The target is an HTH merR-type domain-containing protein from Acidobacteriota.

Target sequence: MQIGQLAKETGVSVQTVRFYERQKLLPEPSRKDSGYRIYGPEHVKRLQFVLQSKGLGFSLAEIREILQMRECGHCPCDDVVGFAEKHLKEVQRHIAELTRFEDQLTRALRQWRRKGDRNVSADAICVLIERTMETGKAKIGRKTNVGR

Starting binder sequence: GEEKMSEKVEAILDDAMDEIMEAAVEIFEEAKRKGKPLSEPLKEVRAQGELILRKALSKNPKSLSKEEFKKLEEKFAKDFLEVVKVVMEHYAQ

All structures and outcomes here are model predictions, untested by experiment.

## Variant 1

Problem: How would you describe the predicted impact of the binder edits D14E+V86T?

Solution: Negative, so the starting design remains the incumbent, the best so far. In the binder's first helix, position 14 trades a salt bridge to target Arg18 for a backbone hydrogen bond. In its third helix, the more polar Thr86 keeps target Phe19 but loses Gln15 and Thr16. Either loss could matter.

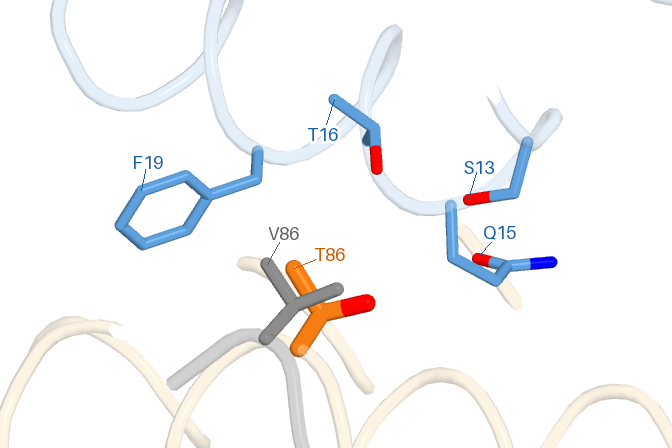
V86T near target Gln15, Thr16 and Phe19, with the old side chain gray, the new orange and target residues blue. Dashes in these pictures mark polar contacts in a single prediction; the text counts only contacts that most of the models share.

## Variant 2

Problem: Is it true that D18E+E29S+V83E would leave predicted binding unaffected?

Solution: Yes, essentially, and the incumbent stays. The pose shifts, and binder Glu18 gives up aspartate's salt bridges to target Arg18, Arg22 and Arg37. Binder Glu83 and Asp14 now pair with Arg22, perhaps compensating. Binder position 29 contributes little either way.

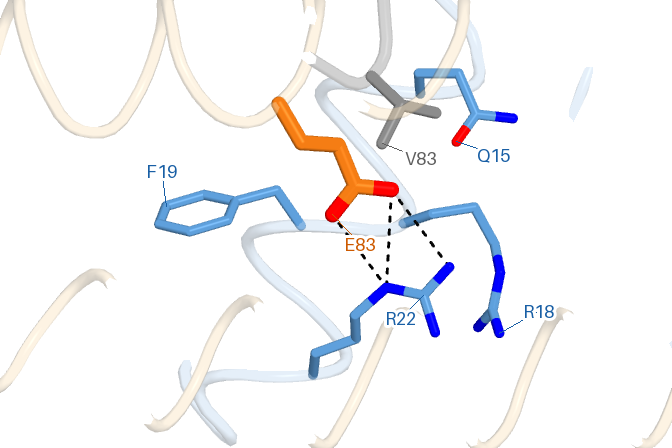
V83E beside target Gln15, Arg18, Phe19 and Arg22.

## Variant 3

Problem: Could D79L+E82N cost the binder some of its predicted grip?

Solution: Yes, the grip loosens. Binder position 79 only grazes target Gln15 before and after. The shorter, neutral Asn82 keeps Gln15 but loses glutamate's hydrogen bond to target Ser13, a plausible cost.

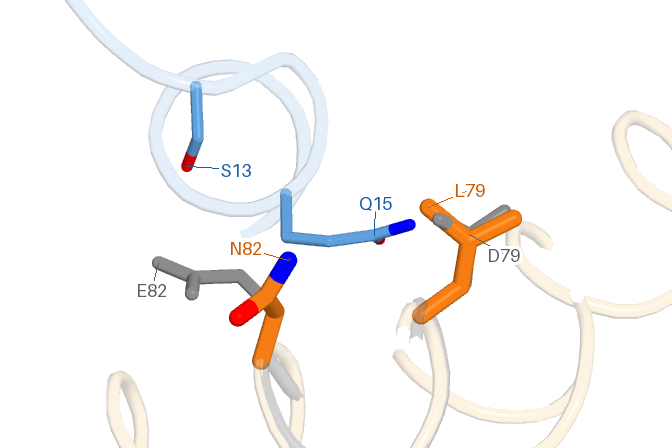
D79L+E82N beside target Ser13 and Gln15.

## Variant 4

Problem: Is M17A+E22K+H90V a predicted upgrade over the incumbent?

Solution: No, it's a downgrade. Binder Ala17 touches target Arg18 instead of Gln15, and Lys22 sets a positive charge against target Arg22. The smaller Val90 keeps target Phe19 but no longer reaches Leu60. Repulsion and thinner packing may both contribute.

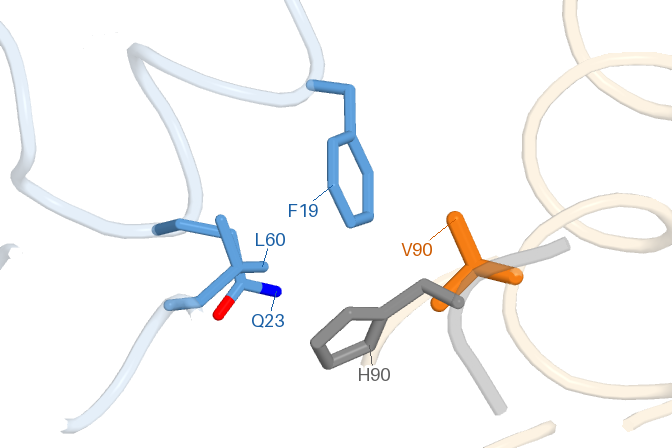
H90V beside target Phe19, Gln23 and Leu60.

## Variant 5

Problem: Does D18K+E22A+E82L render the binder less effective in the model?

Solution: Yes, far less, and no reliable pose emerges. The edits strip acids that met target Arg18, Arg22, Arg37 and Ser13. Binder Lys18 would also face those arginines, probably repelling them.

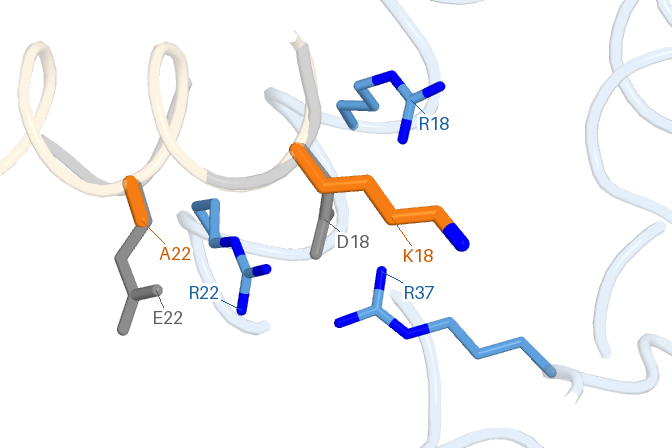
D18K+E22A overlaid on the incumbent's pose, near target Arg18, Arg22 and Arg37.

## Variant 6

Problem: How would you describe the predicted impact of D18Y+E29L?

Solution: Negative. Binder Tyr18 rests against target Glu21 and Arg37, giving up aspartate's salt bridges, while Leu29 makes no lasting contact. The bulky ring may fit poorly among the arginines.

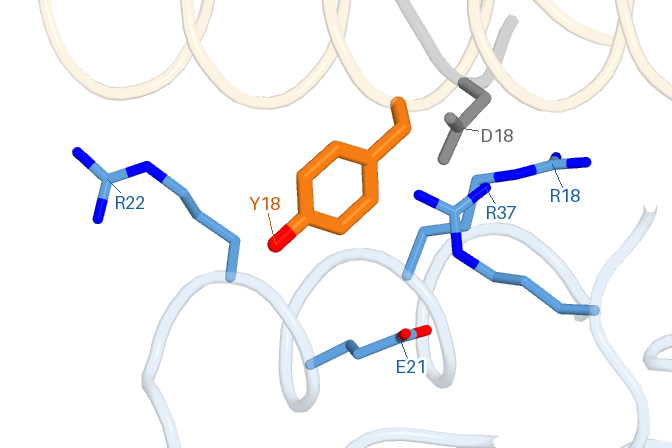
D18Y among target Arg18, Glu21, Arg22 and Arg37.

## Variant 7

Problem: Is it true that M21K+D79G+V83E would leave predicted binding unaffected?

Solution: No, it drops sharply, with no trustworthy pose. Binder Met21 lay against target Gln15, Arg18 and Phe19, where lysine would probably bury a charge. Gly79 may also destabilize the binder's third helix. V83E was tolerated earlier, though with different partners.

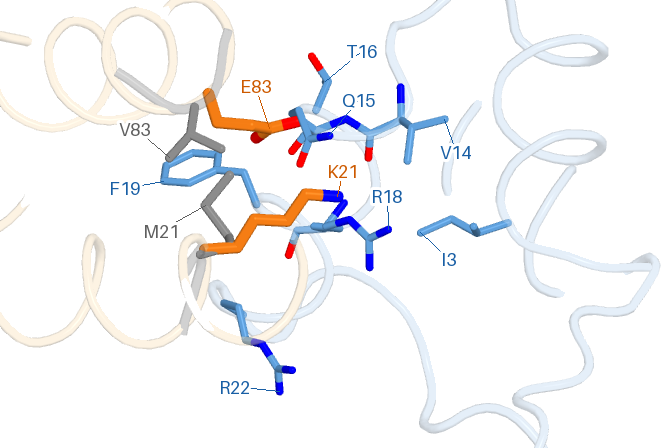
M21K+V83E overlaid on the incumbent's pose, near target Gln15, Arg18, Phe19 and Arg22.

## Variant 8

Problem: Could D14E+E22D+E82R cost the binder some of its predicted grip?

Solution: Yes, a great deal, and the model finds no convincing pose. The first two edits keep their charge but alter their reach toward target Arg18 and Arg22. The last reverses a charge beside target Ser13 and Gln15, perhaps unwelcome on this arginine-rich face.

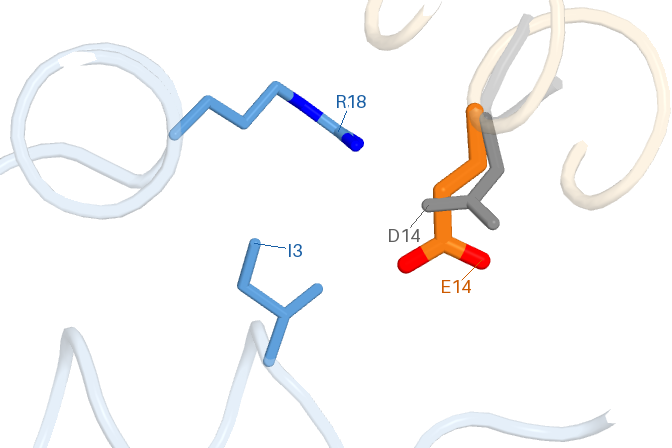
D14E overlaid on the incumbent's pose, near target Ile3 and Arg18.

## Variant 9

Problem: Is D18S+E29R+E82I a predicted upgrade over the incumbent?

Solution: No, it's a large downgrade. Binder Ser18 hydrogen-bonds to target Arg22 and Arg37 but offers neither charge pairing nor much packing surface. Binder Ile82 loses target Ser13, and Arg29 finds no stable partner. These losses may add up.

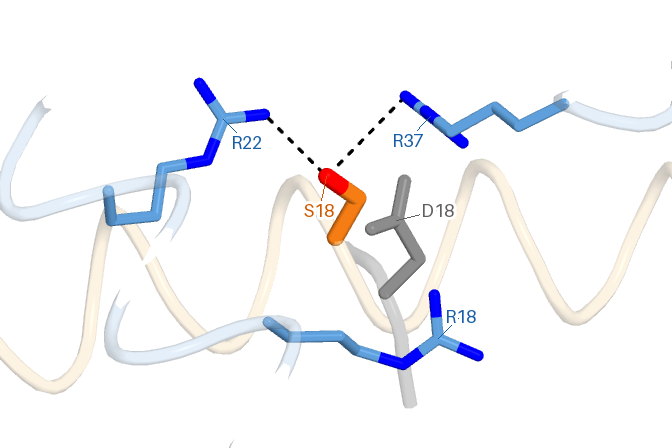
D18S beside target Arg18, Arg22 and Arg37.

## Variant 10

Problem: Does M17L+E22D render the binder less effective in the model?

Solution: No, more effective, and this variant becomes the incumbent. Binder Leu17 packs against target Arg18 rather than Gln15. Binder Asp22 forms a salt bridge with target Arg22, which glutamate merely touched, and binder Asp15 pairs with target Arg31. Better charge pairing may help, but E22D also appeared in variant 8, so context matters.

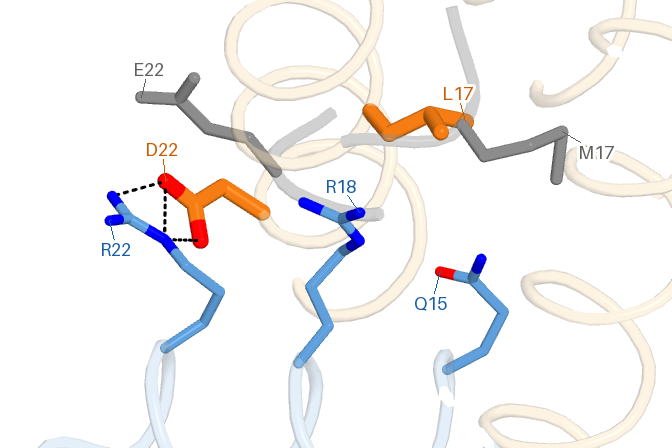
M17L+E22D beside target Gln15, Arg18 and Arg22.

## Variant 11

Problem: How would you describe the predicted impact of M21H+Q93L?

Solution: Strongly negative. Binder His21 keeps methionine's neighbours and adds a hydrogen bond to target Gln15, while terminal Leu93 loses only glancing contacts. The binder's Asp15 bridge to target Arg31 disappears. These contacts hardly explain so large a drop, though position 21 may need a flexible, nonpolar side chain.

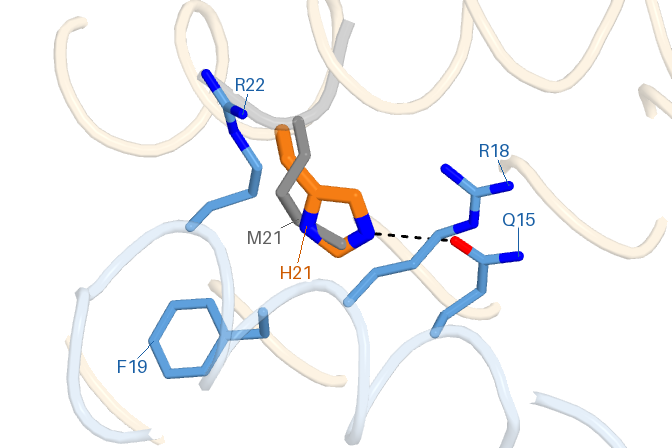
M21H among target Gln15, Arg18, Phe19 and Arg22.

## Variant 12

Problem: Is it true that A11V+V25I would leave predicted binding unaffected?

Solution: No, it rises, and both edits are carried forward. Binder Val11 brings more nonpolar surface to target Gly35 and Tyr36. Binder Ile25 keeps target Phe19 and extends to Gln23, while binder Val87 regains contact with Phe19. Modest enlargement probably fills spare room.

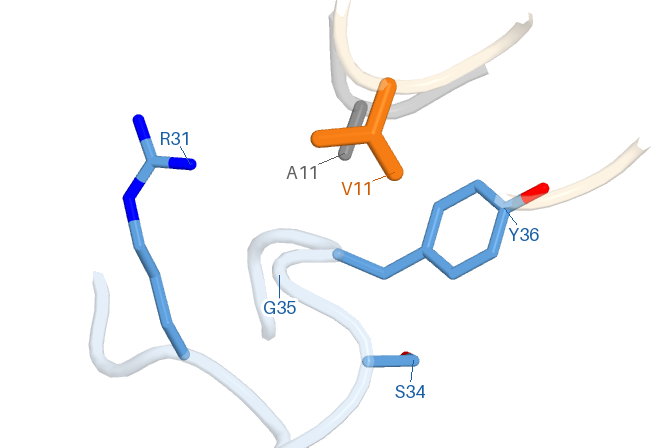
A11V beside target Arg31, Ser34, Gly35 and Tyr36.

## Variant 13

Problem: Could E7P+D18L cost the binder some of its predicted grip?

Solution: No, the grip stays about the same, and neither edit is kept. Binder Pro7 touches target Tyr36 as glutamate did. Binder Leu18 replaces salt bridges with packing against target Arg18, Arg22 and Arg37, and removes a negative charge near target Glu21. These effects may cancel.

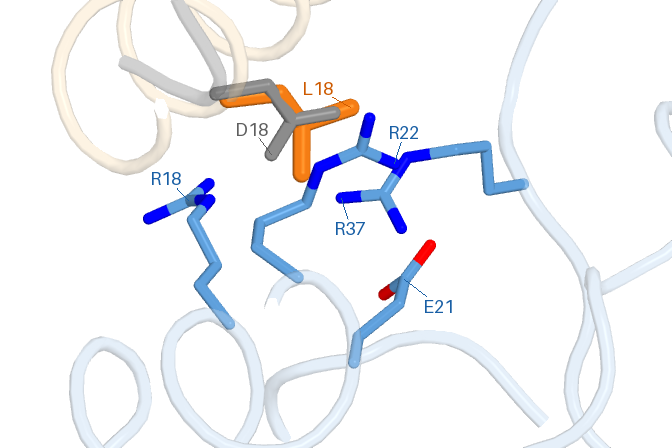
D18L among target Arg18, Glu21, Arg22 and Arg37.

## Variant 14

Problem: Is E10Y+D18L+P61K a predicted upgrade over the incumbent?

Solution: Yes, it's an upgrade, and all three edits are kept. Binder Tyr10 packs against target Tyr36 in place of a hydrogen bond, and the retained Glu7 hydrogen-bonds to target Ser34. Binder Leu18 again lies against the arginines, whose stems offer nonpolar surface. Lys61, in the binder's second helix, makes no lasting target contact. No single edit can claim the gain.

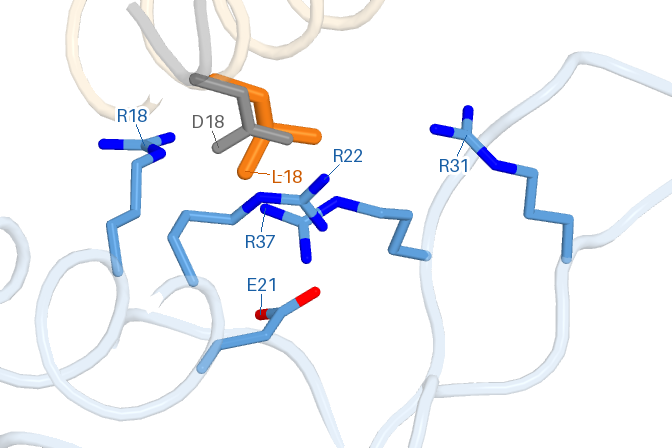
D18L beside target Arg18, Glu21, Arg22, Arg31 and Arg37.

## Variant 15

Problem: Does L17F+E82D render the binder less effective in the model?

Solution: No, about equally effective, so the incumbent stands. Binder Phe17 touches target Gln15 as well as Arg18, and Asp82 preserves the charge and the Gln15 contact. Binder Leu18 loses target Arg22 and Val87 loses Phe19, possibly offsetting any gain.

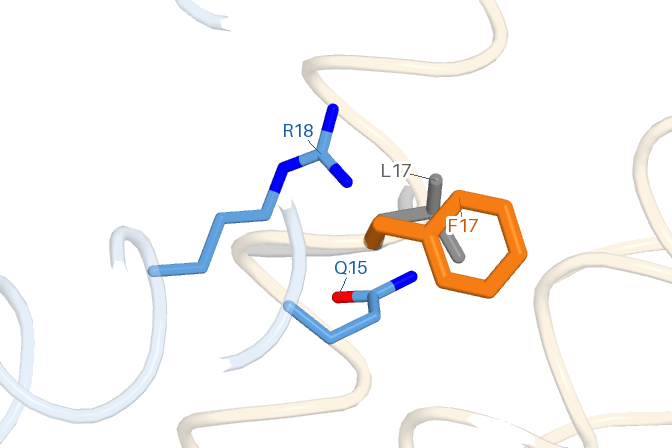
L17F beside target Gln15 and Arg18.

## Variant 16

Problem: How would you describe the predicted impact of L18W+D22Y+V83K?

Solution: Strongly negative, with no dependable pose. Binder Trp18 and Tyr22 would probably crowd the target's arginines, and Tyr22 cannot keep the salt bridge to Arg22. Binder Lys83 adds positive charge where valine packed against target Gln15.

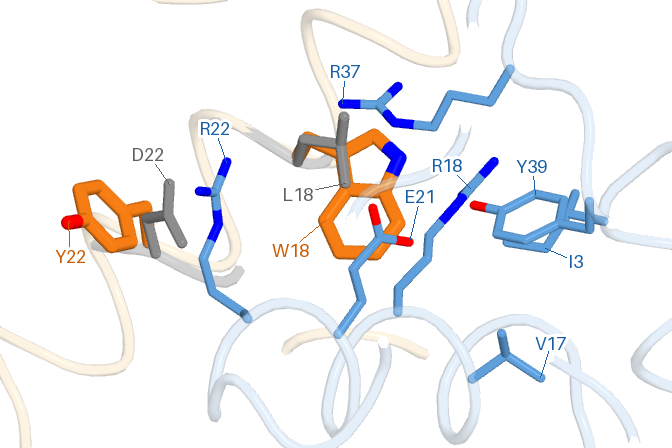
L18W+D22Y overlaid on the incumbent's pose, near target Arg18, Glu21, Arg22 and Arg37.

## What the target wants

The best design is variant 14, carrying E10Y+A11V+M17L+D18L+E22D+V25I+P61K. Its predicted binding is far better than the start's, and its interface is modelled with confidence.

Final sequence: GEEKMSEKVYVILDDALLEIMDAAIEIFEEAKRKGKPLSEPLKEVRAQGELILRKALSKNKKSLSKEEFKKLEEKFAKDFLEVVKVVMEHYAQ

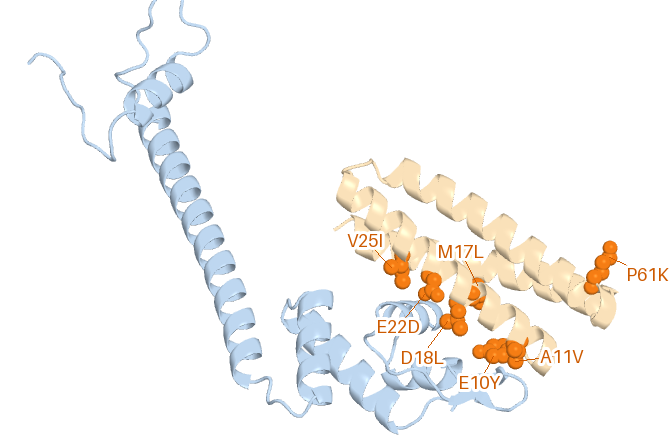
The final complex, with the target pale blue, the binder pale orange and side chains that differ from the start as orange spheres.

The predictions favor a largely nonpolar core around target Phe19 and Gln15, supplied by binder Met21, Ile25, Val83, Val86, Val87 and His90, which also reaches target Leu60. Binder Tyr10 and Val11 cover target Tyr36, while Glu7 meets target Lys32 and Ser34.

For the target's arginines, the predictions favor short acids alongside medium-sized nonpolar side chains. Binder Asp14 pairs with target Arg18 and Arg37, Asp15 with Arg31, and Asp22 with Arg22. Binder Leu17 and Leu18 add packing, although aspartate also serves at 18. Position 82 appears to prefer an acid.

The predictions argue against positive charge at binder positions 18, 21, 22, 82 and 83, large rings at 18 and 22, polar replacements for Met21, and lengthening Asp14. Because every variant combines edits, these preferences remain inferences.